A methionine on one helix of the target, a cyclic-phosphate processing Receiver domain-containing protein, lies amid a nonpolar patch bordered by acidic side chains. An 84-residue minibinder meets this surface with its second and third helices.

Target sequence: MKKLIVWLDDLRDPSNYGLPDAVWLKNSSEFMDFINDKGKLYRRVSEWHMDNDLGEVFEGYDCLSMLEEKFVFGKPPVVDNVKIFVHTSNPSAARKFMLAADSFKKFGIEIKQNIY

Starting binder sequence: MTDRVRKKYEEVKALYQKMLKLATPKERRIIQFLMGHAEQKVEEIDAAGGAGADPAEIADLDRRLARFRRLLEKFEAATARRAQ

The predicted pose of the binder on its target:
């Protein structure tokens, strides 16, 4: 089964960070379209790379919250060892992401901070 | 379900209904998605009954309602700015 990598960032191109095949989502609308795809592609994602500042009212944390809801009420990942990499250096934003870690752990998903 | 969490749910639902009228189509999809899940969770807890309801599930709903409320409030502020 082919694993997917998602890169949620409004400005930084994942190809410049060694992930040229990542699904580049630039805003919350694209994120919502992706997780609601009829093919349930969200279940094939092995790595979620998430920035918090998206240049809009919605933040990456809001997208994380929607993803959590998707796993709670939908289907679990079909790939093993799923990770969420938090790309923000803002301590308040990073803390919010890490508070969700226990919820995601129930689905075999680890949240890690990854400051570039 | 506790009276406090039930009241919080009703307050969030009221704010949600207000925001359905003012939200952009994409914002509406997001809040409908979240509200549908909140409704489903409330129904599951109610079906388990008062004595059978898991306190951890109630606490989880409480936390998610607080998070959803903050999101709706962000939309309200943004929408007020656009609505003029």
């Amino acid at each position: 089964m082919k694993k997917l990598i998602v890169w949620l960032d409004d400005l930084r191109d994942p190809s410049n960070y060694g992930l040229p095949d990542a699904v580049w989502l630039k805003n919350s609308s694209e994120f919502m379209d992706f997780i609601n795809d009829k093919g349930k592609l969200y279940r094939r994602v092995s790595e979620w790379h998430m920035d918090n500042d998206l240049g809009e009212v919605f933040e990456g944390y809001d997208c994380l919250s929607m993803l959590e809801e998707k796993f709670v009420f939908g289907k679990p990942p079909v790939v093993d060892n799923v990770k969420i990499f938090v790309h923000t250096s803002n301590p308040s934003a990073a803390r919010k992401f890490m508070l969700a870690a226990d919820s995601f752990k129930k689905f075999g998903i680890e949240i890690k901070q990854n400051i570039y | 379900m506790t009276d406090r969490v039930r009241k919080k749910y009703e307050e969030v639902k009221a704010l949600y209904q207000k925001m359905l009228k003012l939200a952009t189509p994409k914002e509406r999809r997001i809040i409908q998605f979240l509200m549908g899940h909140a409704e489903q969770k409330v129904e599951e807890i109610d079906a388990a009954g008062g004595a059978g309801a898991d306190p951890a599930e109630i606490a989880d709903l409480d936390r998610r309602l607080a998070r959803f409320r903050r999101l709706l409030e962000k939309f309200e502020a943004a929408t007020a700015r656009r609505a003029q």

All structures and outcomes here are computed predictions that no measurement has verified. Each round makes one binder mutation in the template, the best design so far.

## Round 1: R29N

The predicted verdict on R29N is neutral. On helix 2, R29 forms a salt bridge with target D33, whereas asparagine finds no lasting partner. The bridge appears dispensable, and the template is unchanged.

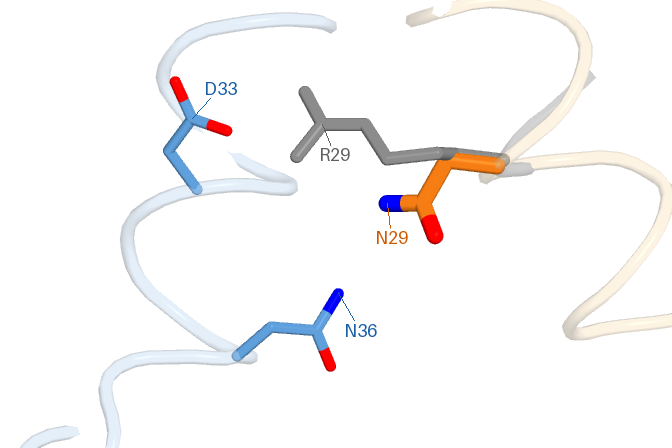
R29N, with the old side chain in gray, the new one in orange, and target D33 and N36 in blue. The close-ups each come from a single predicted structure, whose polar contacts are dashed; a bond that most other predictions lack is treated as absent in the text.

## Round 2: A77K

With A77K, the target is expected to be held equally tightly. Neither side chain makes steady contact from this helix 3 position, so the added charge probably has nothing to act on. A77 stays.

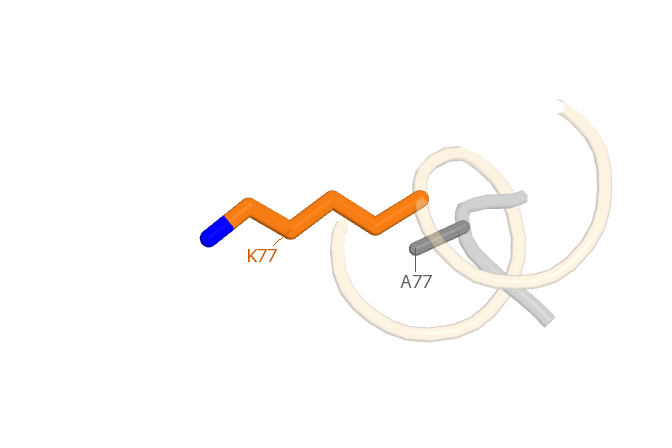
A77K, with no target residue near enough to draw.

## Round 3: F33A

Modeling suggests that the binder retains its affinity after F33A. The helix 2 ring lies against target M32, M66, E69 and K70, while alanine reaches only M66. New contacts from binder I31, L34 and H37 may compensate. The template keeps F33.

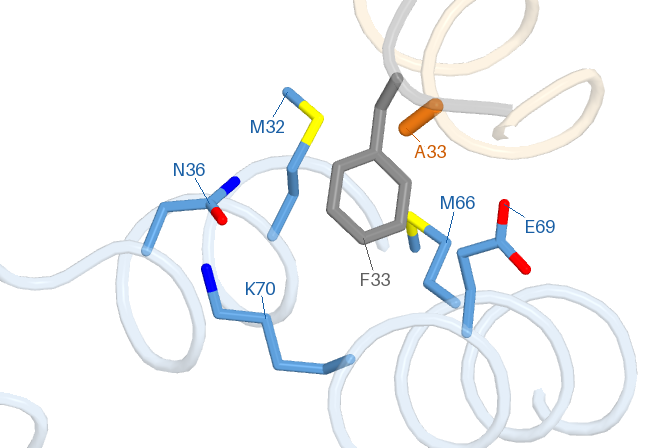
F33A beside target M32, N36, M66, E69 and K70.

## Round 4: F75L

With F75L, computed affinity improves greatly over the template. On helix 3, phenylalanine rests against target F58, whereas leucine meets the neighboring loop residue V57. Binder I31 now reaches F58, and L34 reaches target D62. Removing the bulky ring may let both helices settle better, despite two lost salt bridges. F75L enters the template.

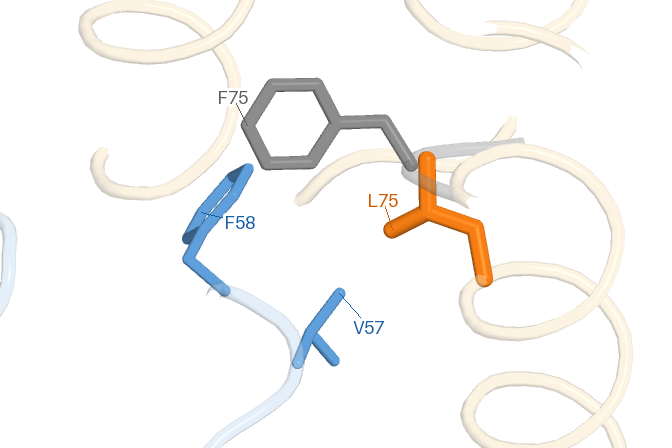
F75L beside target V57 and F58.

## Round 5: L71Y

Predicted engagement with the target fades sharply with L71Y. Tyrosine preserves this helix 3 position's contacts with target F58 and D62 and adds a hydrogen bond to D62. However, binder F33 loses target M32 and I35, suggesting that the large ring disturbs packing on helix 2. L71 stays.

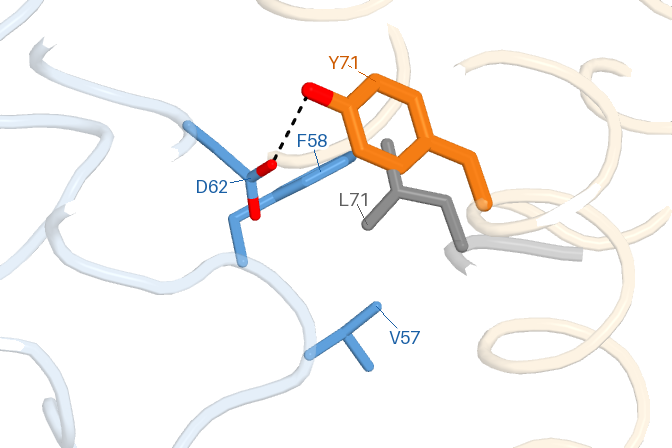
L71Y beside target V57, F58 and D62.

## Round 6: F33T

F33T is predicted to be strongly detrimental. In this template, F33 covers target M32, I35, M66 and K70. Threonine holds none of them, and the binder shifts position.

Alanine's earlier tolerance suggests that losing the ring is not the whole explanation. Threonine's polar, branched side chain may suit this helix poorly, or the ring may matter more once L75 is present. F33 is kept.

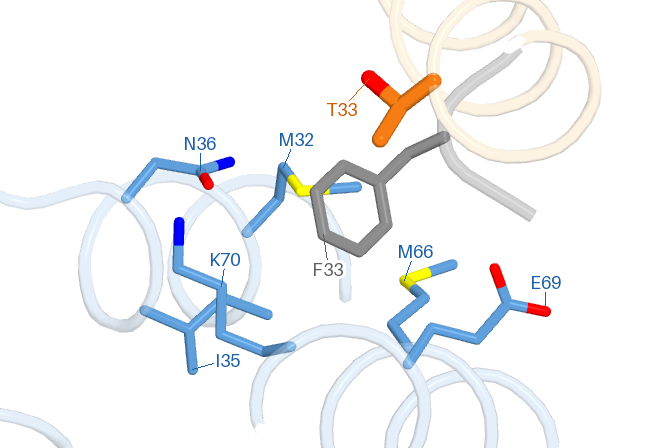
F33T beside target M32, I35, N36, M66, E69 and K70.

## Round 7: K74V

Should K74V be adopted, the target is expected to be held more weakly. From helix 3, K74 lies along target V57, hydrogen bonds to its backbone and pairs with E59. Valine only grazes V57, and probably lacks the reach and charge this loop favors. Lysine remains.

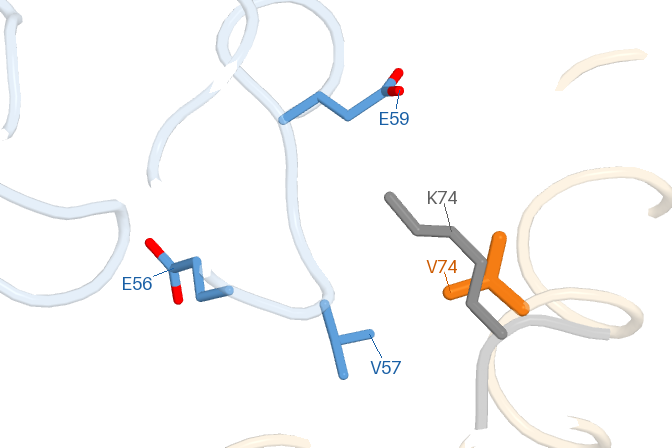
K74V beside target E56, V57 and E59.

## Round 8: L34F

Modeling suggests that the binder gains affinity with L34F. On helix 2, leucine touches target D62, S65 and M66, while phenylalanine spans S65, M66 and E69. Binder F33 and H37 also settle against E69, although H37 loses its hydrogen bonds there. The broader ring plausibly covers the target helix better, and L34F joins the template.

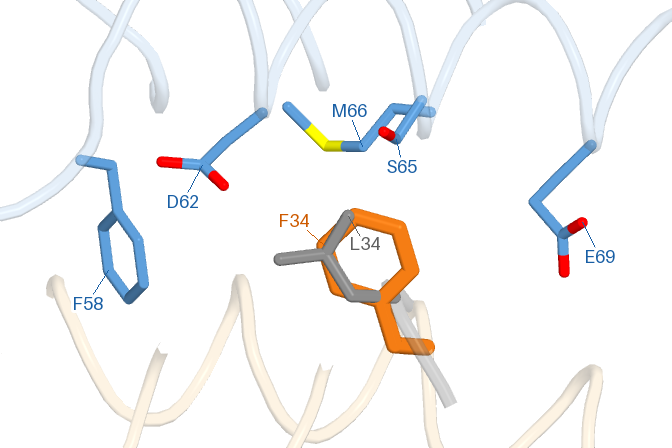
L34F beside target F58, D62, S65, M66 and E69.

## Round 9: R64V

The computed affinity of R64V declines relative to the template. R64, on helix 3, forms a salt bridge with target E69, and valine makes no stable contact. This acidic stretch appears to favor a long, positive side chain, so R64 stays.

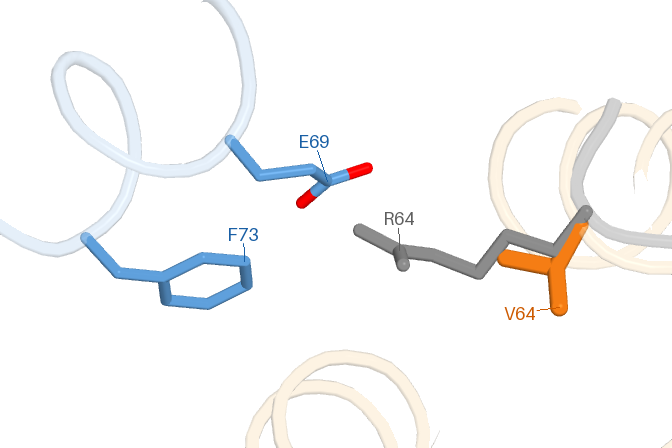
R64V beside target E69 and F73.

## Round 10: L71M

Engagement is predicted to remain steady with L71M. Methionine leans on target F58 just as leucine does, and seems to be an equivalent nonpolar filler. The mutation is not carried forward.

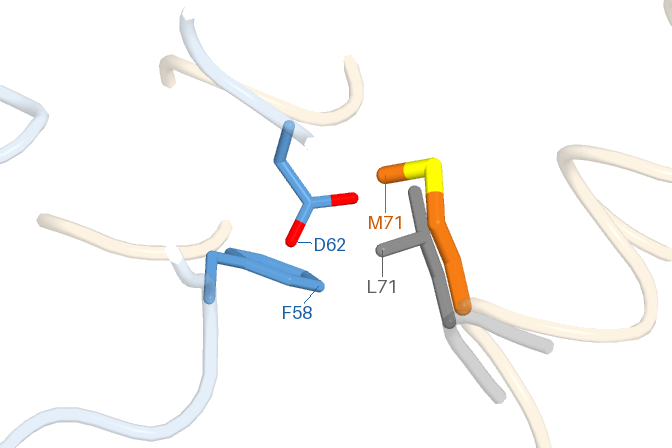
L71M beside target F58 and D62.

## Round 11: E44V

The modeled effect of E44V is inconsequential. On helix 2, E44 only brushes target F73, and valine makes no persistent contact, so there seems little to lose. E44 remains.

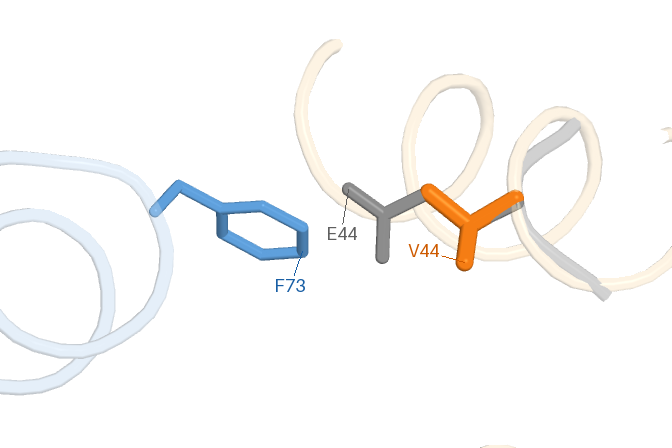
E44V beside target F73.

## Round 12: I30L

With I30L, the predicted grip on the target is about as tight as before. I30, on helix 2, sits against target S28, M32, F58 and M66. Leucine gives up S28 but keeps the nonpolar partners, which apparently suffices. The template keeps isoleucine.

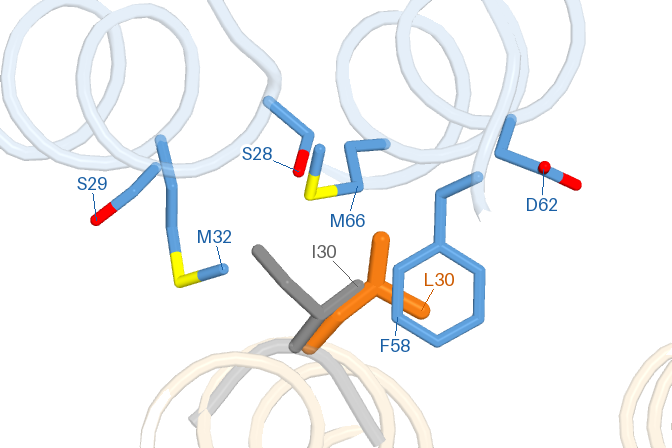
I30L beside target S28, S29, M32, F58, D62 and M66.

## Round 13: E44R

Modeling suggests that affinity is retained after E44R. Arginine rests against target F73, which glutamate hardly reaches, yet the contact brings no evident benefit. Together with E44V, this suggests a peripheral position, and it is left alone.

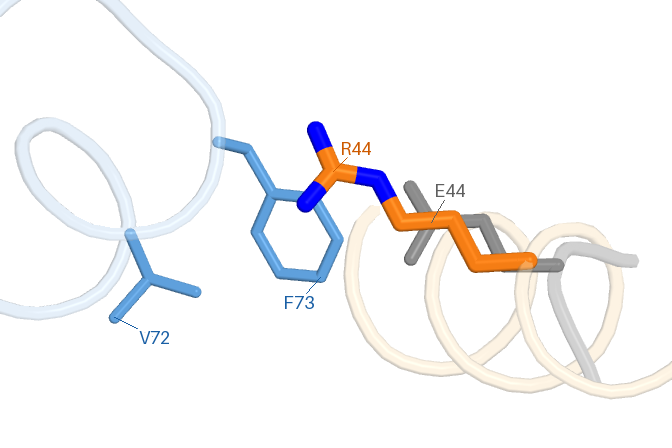
E44R beside target V72 and F73.

## Round 14: L75K

The computed affinity of L75K is on par with the template. Lysine touches target V57 as leucine does, presumably through its hydrocarbon stem. The gain from F75L may therefore owe more to removing the ring than to leucine itself. L75 stays.

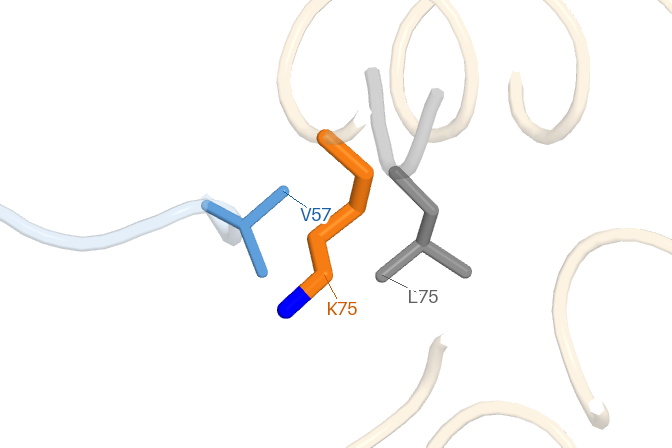
L75K beside target V57.

## Round 15: F34N

Predicted engagement falls steeply with F34N. Where the ring covers target S65, M66 and E69, asparagine merely skims M66, and binder F33 also loses target I35 and K70. The order of phenylalanine, then leucine, then asparagine suggests a need for nonpolar bulk. F34 is kept.

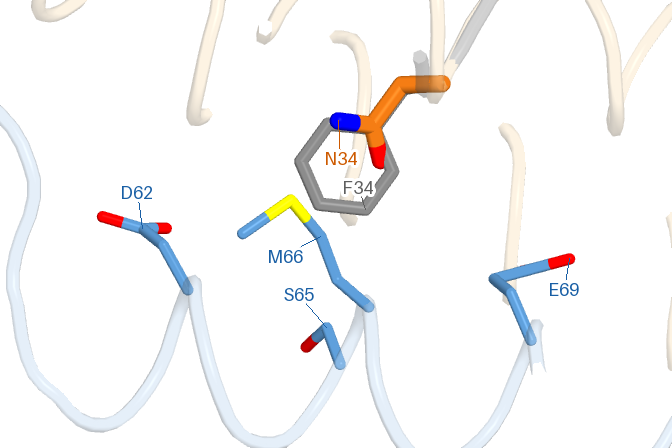
F34N beside target D62, S65, M66 and E69.

## Round 16: I30V

The computed verdict on I30V is neutral. The shorter valine loses target S28 and M32 but still meets F58 and M66. All three side chains tried here share those partners, which may be the ones that count. I30 remains.

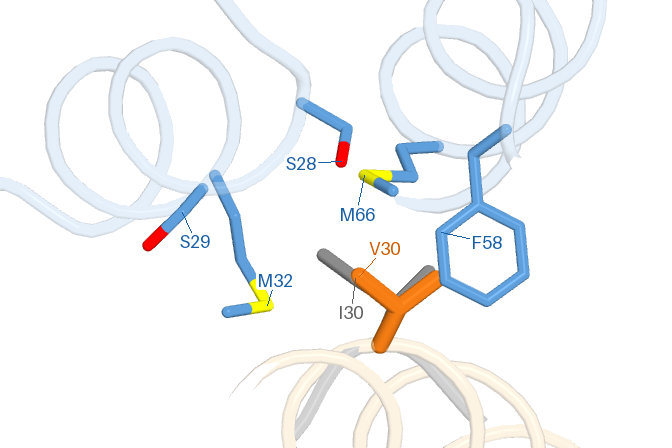
I30V beside target S28, S29, M32, F58 and M66.

## Round 17: L71Q

With L71Q, the target is expected to be held more tightly. Glutamine trades leucine's contact with target F58 for a hydrogen bond to D62, and binder H37 regains a hydrogen bond to target E69. Tyrosine also bonds to D62 in an earlier template yet fares badly, so the benefit may depend on a slim, flexible donor. L71Q joins the template.

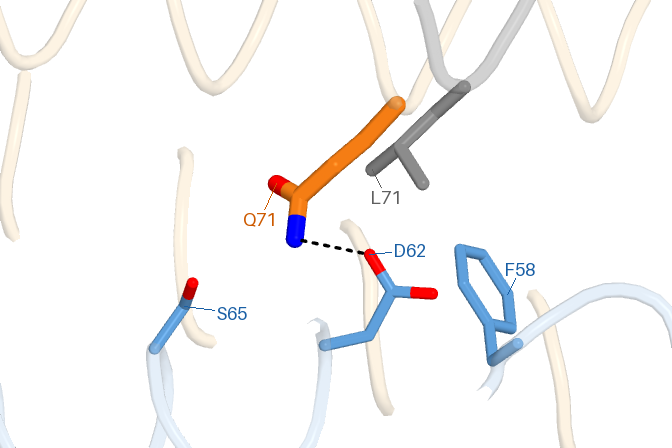
L71Q beside target F58, D62 and S65.

## The resulting design

The best design is L34F/L71Q/F75L, which is predicted to be far better than the start and has a confidently modeled interface.

Final binder sequence: MTDRVRKKYEEVKALYQKMLKLATPKERRIIQFFMGHAEQKVEEIDAAGGAGADPAEIADLDRRLARFRRQLEKLEAATARRAQ

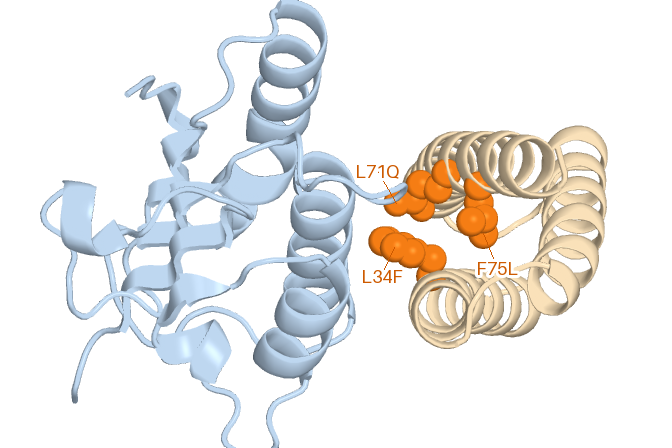
The final complex, with the target in pale blue, the binder in pale orange, and the L34F/L71Q/F75L side chains as orange spheres.

## What this target wants

On helix 2, the predictions favor nonpolar cover around target M66. Phenylalanine does best at binder position 34, while isoleucine, leucine or valine serves at 30. F33 extends this cover, although alanine is tolerated there in the starting design.

On helix 3, they favor partners for the target's acidic residues: binder R64 for E69, Q71 for D62, and K74 for E59 and the V57 backbone. Position 75 prefers leucine or lysine to phenylalanine. The mutations tried at 29, 44 and 77 make little difference.

The predictions argue against aromatic rings at 71 and 75, threonine at 33, asparagine at 34, and replacing the long positive side chains at 64 and 74 with valine.